# Mutating an antibody Fv against a Maritalea MmcQ/YjbR protein

The target was an MmcQ/YjbR family DNA-binding protein from Maritalea. The site combined helical surfaces with a short loop and the chain's C-terminal end.

Target sequence: MLSREEFEAYCFALPHTTHVVQWGNASVFKIGGKIFAIYSRWDTEDKDIISFKASDDSFRILPEQTGIAPAKYLARAKWVQVNEDAGWSAEDFHAYIENAYKIVFAKLPKKVKDTL

Starting heavy (HC) and light (LC) variable domains: VH: DVQLQESGPSLVKPSQTLSLTCSVTGDSMTSGQWSWIRKFPGNRLEYMGYVAYTGYTRYNPSLKSRISITRDTSKNQYYLDLNSVTTEDTATYYCANVWDGYWGQGTLVTVSA VL: DIVLTQSPATLSVTPGNSVSLSCRASQSVLEFLHWYQQKSHESPRLLIKYADILLSGIPSRFRGRGRGTRFRLSINSVETEDFGMYFCQQLDSFPYTFGGGTKLEIK

Structure prediction before any mutation:
């Protein structure tokens, strides 16, 4: 499981991202004003979770794994949440967070992309 | 206006460490990915790696553990160290931010006995 | 690593004519492809970002298009200042590889 510091360091390293802390201390990252990844403790078991925008395929497949579920407040938008029980490496988190960034980027209006 | 400038030796002996500095002006390096790229004889470009302003680094696997990219935000500089060089490392080295399109002028480094 | 194949390797053109340069990726890079111009003894100059977005200050005769694996850079009515090397770079998957380049030269 990435620490909050590791999560933030990776998301800040992605180009043109912005950051806000909201929703009771959730670490929220955006591209072009749209959220792509969140670090929080929204799980009732008081575990850290990383939530991110998923592809259609990932949204269907990933929740079959231990420690991965549709994101509680974002399932309709095809978000997943991952906790420590998934046993993911840092590289696993980085790959899916980067993919989330690209999915959200691709849907931005061209005039927003021009500023990035 | 953002400007990048490479500095360092133009001649390095085999087995030594190639060390270069990139000085950044017009931006305080409070965001972005700050990279090193080299151009070999014959116009082949290789992306070597980057350091983000946060200290996060990523290196081309082709360079394995030979490469280190570091930064000093107080000096608005970042650095390349390439260990154990051979003549195959002879190239023009550029510092760059490829996402925003900022490139230094390039510095030719020759590795020769 | 994603391989970018640029064609042709050399393109000879009379000023005033139009050209199209090709860049093909070994796998999808979505829109994460940049085009550069590099003249002799100069650093690369970014012309097009994200496949089709022209940077400020770049002449409108340059146009990019493509998505996925196939990309083109068009130059309408080539001017003498346009001769030089053109590179594509993908920024989808690390390492952010470059194509081998196309040399644009006077015919």
């Amino acid at each position: 499981m990435l620490s909050r510091e590791e999560f933030e360091a990776y998301c800040f390293a992605l180009p043109h991202t912005t950051h806000v802390v909201q929703w009771g201390n959730a670490s929220v990252f955006k591209i072009g004003g749209k959220i792509f990844a969140i670090y929080s403790r929204w799980d009732t078991e008081d575990k850290d979770i990383i939530s991110f925008k998923a592809s259609d395929d990932s949204f269907r497949i990933l929740p079959e794994q231990t420690g991965i579920a549709p994101a509680k407040y974002l399932a309709r938008a095809k978000w997943v949440q991952v906790n420590e029980d998934a046993g993911w490496s840092a590289e696993d988190f980085h790959a899916y967070i980067e993919n989330a960034y690209k999915i959200v980027f691709a849907k931005l209006p061209k005039k927003v992309k021009d500023t990035l | 206006d953002v400007q990048l400038q490479e500095s360092g030796p133009s001649l390095v002996k085999p087995s030594q460490t190639l060390s270069l500095t990139c000085s950044v002006t017009g931006d305080s390096m409070t965001s972005g990915q700050w990279s090193w790229i080299r151009k070999f004889p014959g116009n082949r470009l290789e992306y070597m790696g980057y350091v983000a302003y946060t200290g996060y680094t990523r290196y081309n696997p082709s360079l394995k553990s030979r490469i280190s990219i570091t930064r000093d935000t107080s000096k608005n500089q970042y650095y390349l160290d390439l260990n154990s060089v051979t003549t195959e490392d002879t190239a023009t080295y550029y510092c760059a931010n490829v996402w925003d399109g900022y490139w230094g002028q390039g510095t030719l480094v020759t590795v020769s006995a | 690593d994603i391989v970018l194949t640029q064609s042709p390797a050399t393109l000879s053109v009379t000023p005033g004519n139009s050209v199209s340069l090709s860049c093909r990726a070994s796998q999808s890079v979505l829109e994460f492809l940049h085009w550069y111009q590099q003249k002799s003894h100069e650093s690369p100059r970014l012309l097009i970002k994200y496949a089709d977005i022209l940077l400020s200050g770049i002449p409108s005769r340059f146009r990019g298009r493509g998505r996925g694996t196939r990309f083109r850079l068009s130059i309408n009515s080539v001017e003498t200042e346009d001769f030089g090397m053109y590179f594509c770079q993908q920024l989808d998957s690390f390492p952010y590889t470059f194509g081998g380049g196309t040399k644009l030269e006077i015919k």

Numbering runs sequentially along each chain. Initially, the HC met target Y10 to H16 and H94, while the LC covered target K102 to L116. Each variant was built on the template, the best design up to that point. All structures and outcomes here are model predictions, plausible but unverified by experiment.

## HC Y56H

Carrying HC Y56H, the complex was predicted to be about as stable as the template. In CDR-H2, tyrosine had rested against target Y10, A13 and H94, whereas histidine reached only A13. The salt bridge from LC D52 to target K110 also disappeared. These contacts seemed dispensable, but the template stayed.

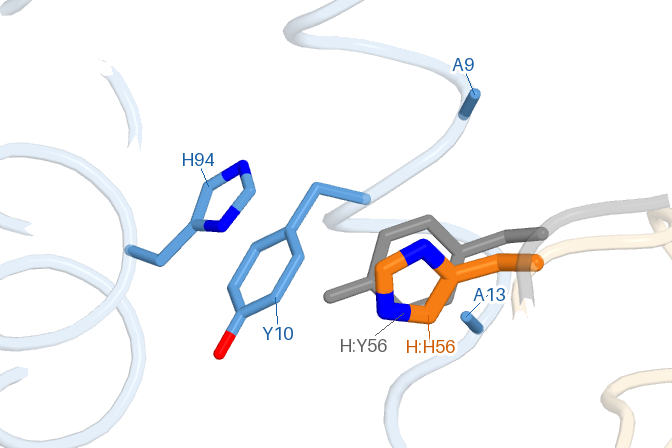
HC Y56H near target A9, Y10, A13 and H94, with the old side chain gray, the new one orange and target residues blue. Throughout, dashed lines are the polar contacts of just the one model drawn; the description keeps to bonds found in a majority of the models.

## LC L33F

The LC L33F change helped predicted binding and was carried forward. Neither residue at this CDR-L1 position touched the target consistently, and LC D92 lost its packing against target K102. The contacts did not explain the gain, though phenylalanine may have supported the loop better.

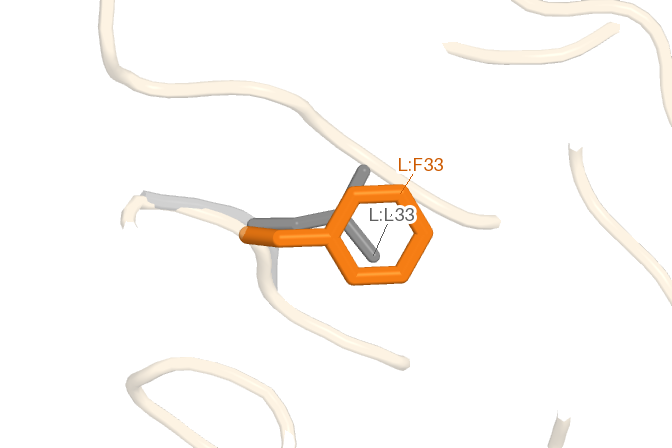
LC L33F, with no target residue near enough to draw.

## HC A52V and LC D92W

With HC A52V and LC D92W, the modelled grip loosened sharply, and no reliable pose emerged. HC A52 had sat against target A13, while LC D92 had made a salt bridge and a backbone hydrogen bond to target K102. Either larger side chain might have crowded the interface.

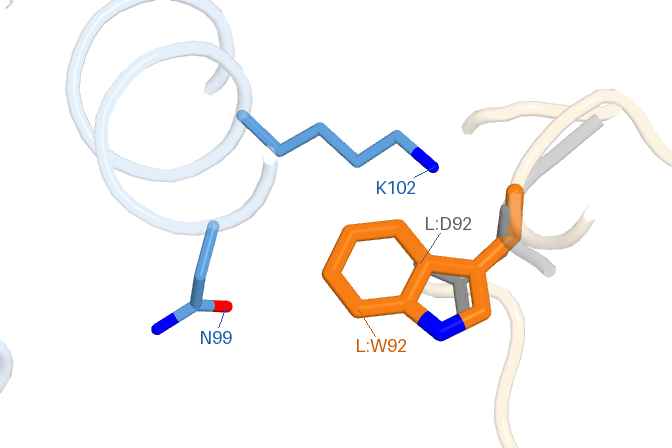
LC D92W near target N99 and K102.

## HC D100Y and LC D92N

The binder bearing HC D100Y and LC D92N was expected to stick better, and became the template. In CDR-H3, tyrosine packed against target H16 where aspartate had hydrogen-bonded, and HC W99 gained a backbone hydrogen bond to H16. In CDR-L3, asparagine kept the backbone bond to target K102 and replaced the salt bridge with a hydrogen bond.

The gain came despite losing HC Y53's contact with target F12 and the LC D52 bridge to target K110. Neither mutation could be credited separately.

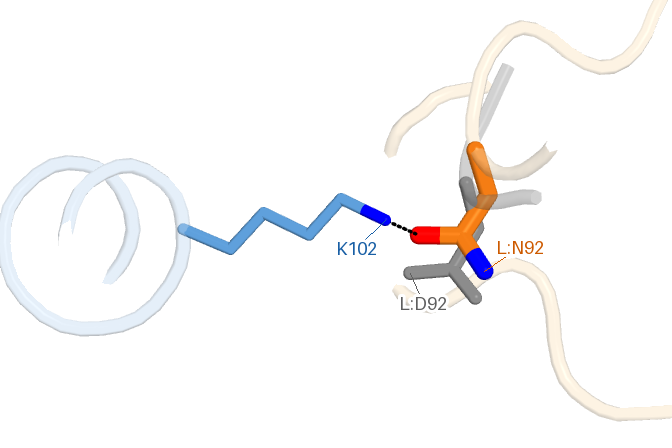
LC D92N beside target K102.

## LC Y50M and LC D52E

Carrying LC Y50M and D52E in CDR-L2, the complex appeared far less stable, with no dependable pose. LC Y50 had lain against target F105, while LC D52 only grazed target K110. Losing the aromatic pairing was a plausible cause, though the mutations were not separated.

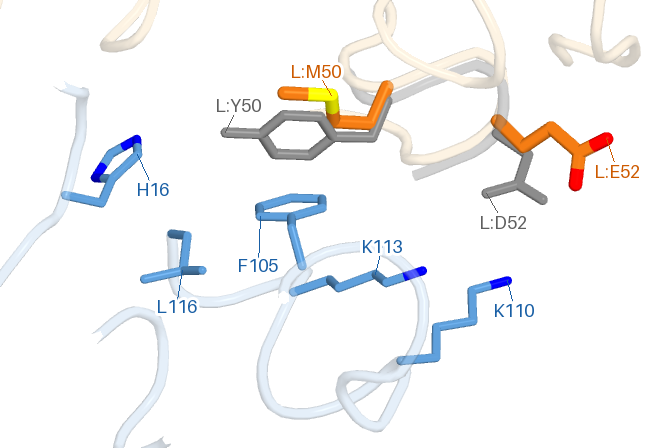
LC Y50M and D52E near target H16, F105, K110, K113 and L116.

## HC Q33M and LC E31Q

The HC Q33M and LC E31Q changes badly hurt predicted binding and left the pose uncertain. HC Q33 had hydrogen-bonded to the backbone of target A13, which methionine's side chain cannot do. LC E31 had touched target F105 and paired with target K113, using a charge that glutamine lacks. Either loss could have mattered.

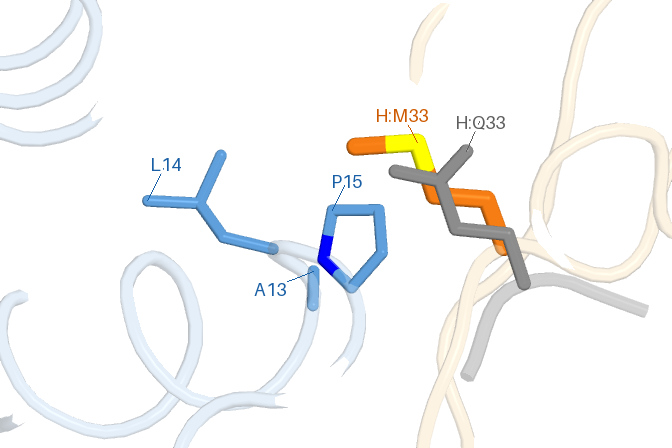
HC Q33M near target A13, L14 and P15.

## LC E31K

With LC E31K alone, the computed hold weakened greatly. Glutamate's contacts with target F105 and K113 vanished, and lysine found no lasting replacement. Reversing the charge probably turned attraction to K113 into repulsion.

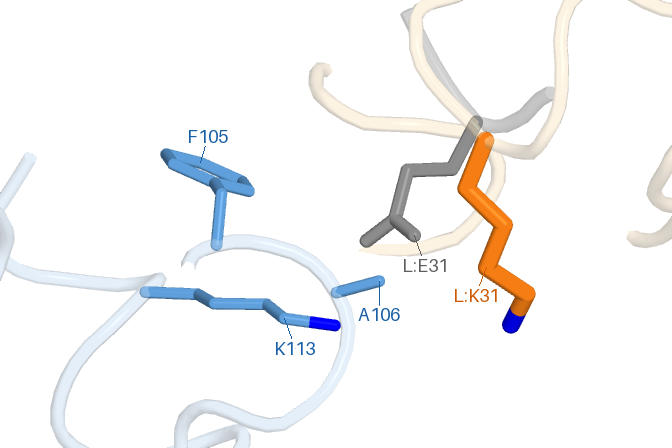
LC E31K near target F105, A106 and K113.

## LC Y50G and LC L54V

The binder bearing LC Y50G and L54V was predicted to stick far worse, and could not be placed reliably. Glycine removed the ring that had met target F105, whereas LC L54 had merely brushed target D114. Suspicion again fell on losing LC Y50, although it was never mutated alone.

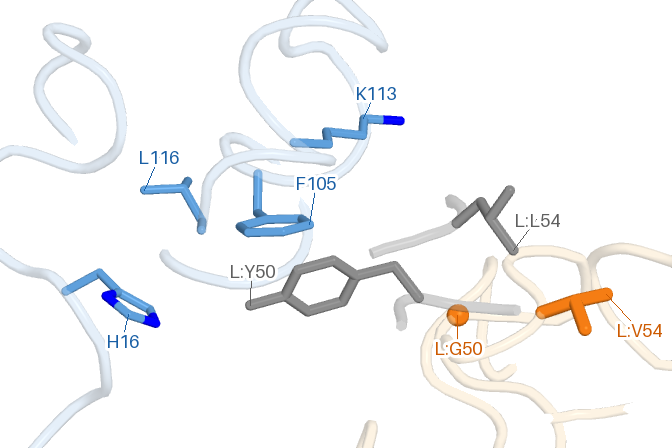
LC Y50G and L54V near target H16, F105, K113 and L116.

## HC W99Y

Carrying HC W99Y, the modelled complex was much less stable. Tyrosine still met target P15, but the backbone hydrogen bond to target H16 was lost, and regaining the LC D52 bridge to target K110 did not compensate. Tryptophan's broader ring may have covered the proline better and positioned the CDR-H3 backbone.

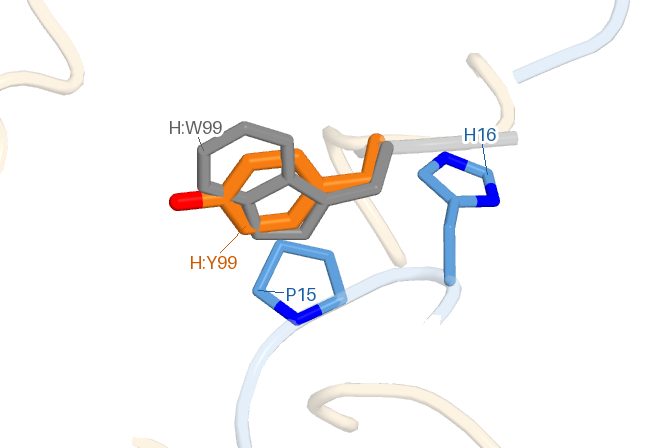
HC W99Y beside target P15 and H16.

## HC Y56W and LC K49H

The HC Y56W and LC K49H changes greatly harmed computed binding. Tryptophan kept target Y10 and traded A13 for H94. LC K49, a framework residue, had packed against target D114 and hydrogen-bonded to the backbones of D114 and L116, but histidine only grazed L116.

New links from LC Y50 to target H16 and LC D52 to target K110 did not rescue the variant. The lost lysine bonds seemed the likelier cause.

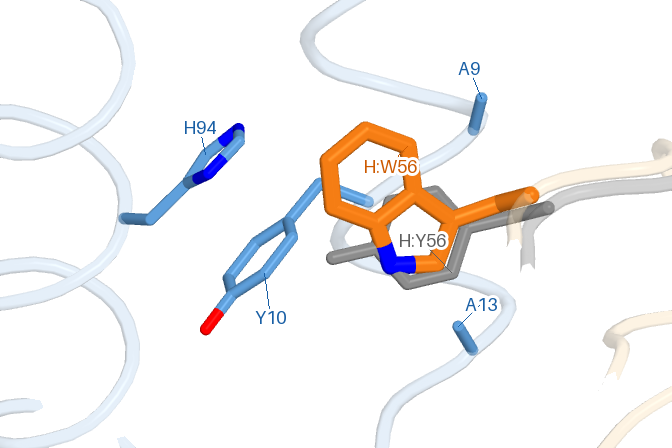
HC Y56W near target A9, Y10, A13 and H94.

## HC Y56D and HC Y100E

With HC Y56D and Y100E, the predicted hold loosened. The tyrosines had packed against target Y10 and A13, and target H16, respectively, but the acids scarcely reached them. HC W99 lost its bond to H16, although HC Y53 regained target F12. Smaller, charged groups probably covered these surfaces poorly.

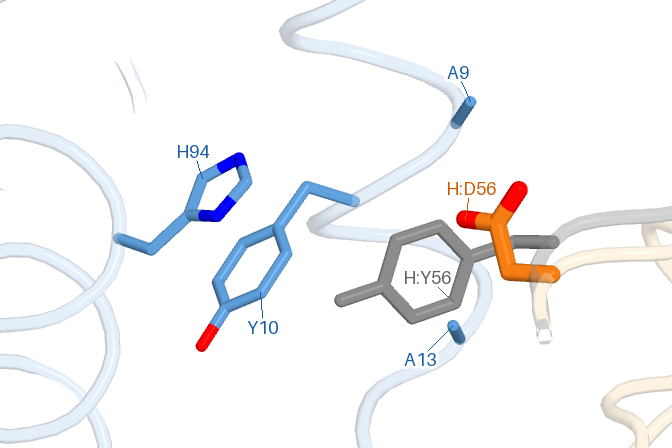
HC Y56D near target A9, Y10, A13 and H94.

## LC L30E and LC E31A

The binder bearing LC L30E and E31A was expected to stick less well. Leucine's faint contact with target K102 disappeared, as did LC E31's contacts with target F105 and K113. Salt bridges formed from HC R58 to target E98 and LC D52 to target K110, but an acid at LC 30 apparently could not replace one at 31.

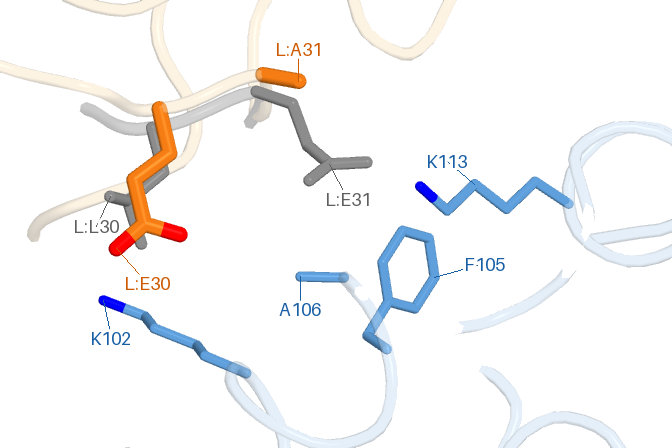
LC L30E and E31A near target K102, F105, A106 and K113.

## HC Y56L

Carrying HC Y56L, the complex appeared about as stable as the template, which was retained. Leucine kept target Y10 and gave up A13. Together with the histidine result, this suggested that the position needed no particular ring or contact.

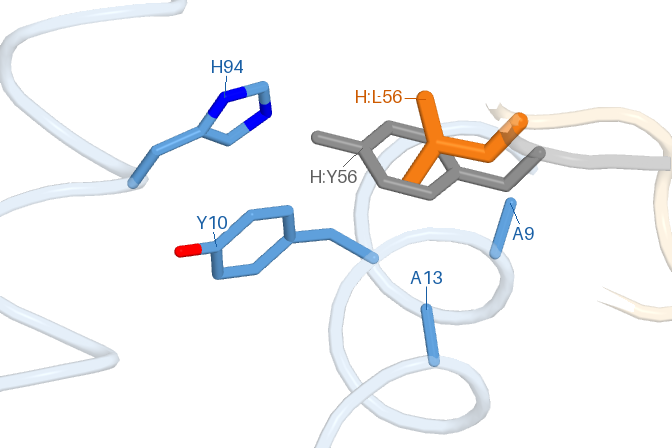
HC Y56L near target A9, Y10, A13 and H94.

## HC Q33W

The HC Q33W change in CDR-H1 severely hurt predicted binding. Tryptophan kept the hydrogen bond to the target A13 backbone and added packing against A13, L14 and P15. However, HC Y56 lost target A13, HC W99 lost its bond to target H16, and LC E31 shifted from target F105 to A106. Although LC D52 regained target K110, the bulky ring seemed to disturb both chains' fit.

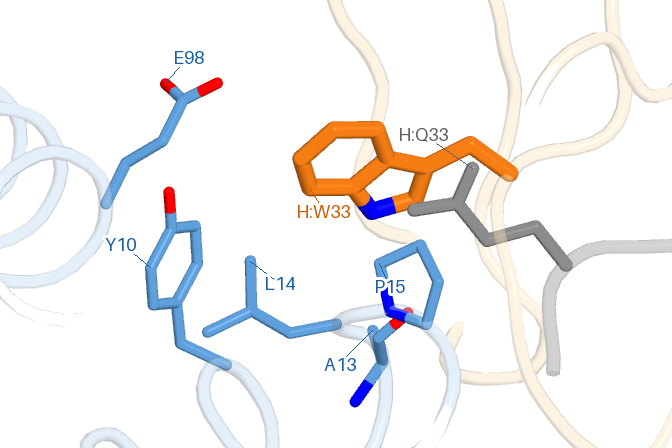
HC Q33W near target Y10, A13, L14, P15 and E98.

## LC K49N

With LC K49N, the modelled grip slackened greatly. Asparagine barely reached target L116, losing lysine's packing against D114 and both bonds to the target backbone. LC I53 also lost target K110, while LC Y50 gained a hydrogen bond to target H16. Like histidine, asparagine probably lacked the reach and positive charge suited to the target's C-terminal end.

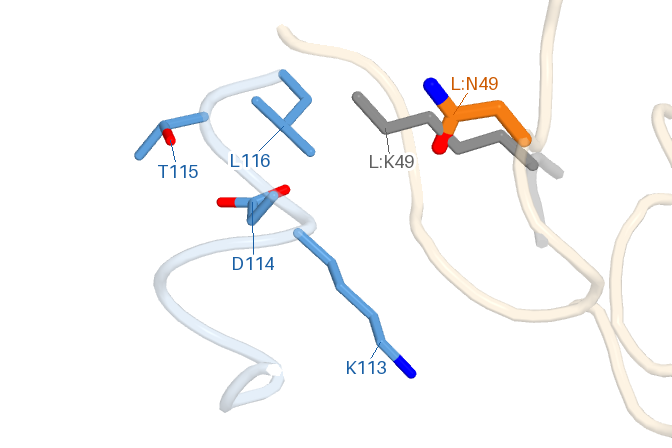
LC K49N near target K113, D114, T115 and L116.

## HC S31G and LC L30G

The binder bearing HC S31G and LC L30G was predicted to stick better, and both mutations were kept. HC S31 had made no stable contact, LC L30 had only skimmed target K102, and neither glycine engaged the target steadily. The LC D52 bridge to target K110 returned, but it had also appeared in weaker variants. Glycine may have let either CDR1 loop settle more comfortably.

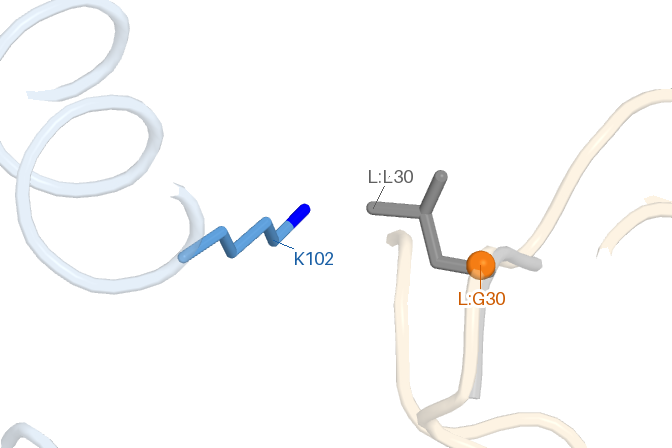
LC L30G near target K102.

## What the target wanted from a binder

The best design combined HC S31G and D100Y with LC L30G, L33F and D92N. Its modelled interface was confident, and its predicted binding far exceeded that of the start.

Final sequences: VH: DVQLQESGPSLVKPSQTLSLTCSVTGDSMTGGQWSWIRKFPGNRLEYMGYVAYTGYTRYNPSLKSRISITRDTSKNQYYLDLNSVTTEDTATYYCANVWYGYWGQGTLVTVSA VL: DIVLTQSPATLSVTPGNSVSLSCRASQSVGEFFHWYQQKSHESPRLLIKYADILLSGIPSRFRGRGRGTRFRLSINSVETEDFGMYFCQQLNSFPYTFGGGTKLEIK

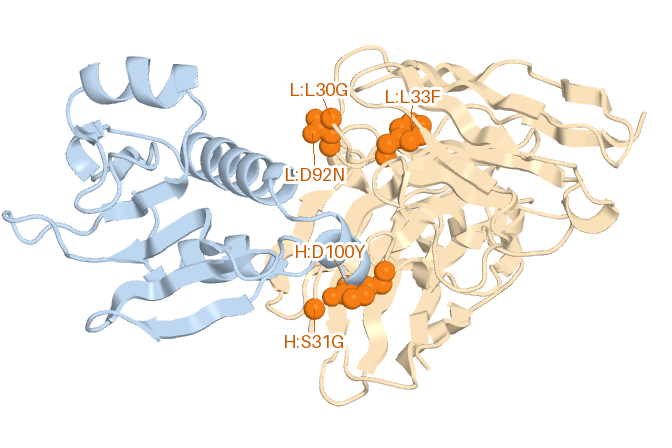
The final complex, with the target pale blue, the binder pale orange and the mutated side chains as orange spheres.

On the HC, the predictions favored tryptophan at 99 against target P15 and a slender hydrogen-bond donor, glutamine, at 33 facing the target A13 backbone. Tyrosine at 100 against target H16 was also favored, though only tested alongside other mutations. HC 56 tolerated tyrosine, histidine or leucine.

On the LC, they favored a long, positive lysine at 49 for target D114 and L116, and an acid at 31 for target K113. Paired mutations gave weaker support to an aromatic at 50 against target F105 and a compact polar residue at 92 for target K102. Away from direct contact, LC F33 helped, as did the two glycines taken together.

The clearest things to avoid were bulk at HC 33, a smaller ring at HC 99, positive charge at LC 31 and a shorter side chain at LC 49. Extra contacts elsewhere did not make up for disturbing these positions.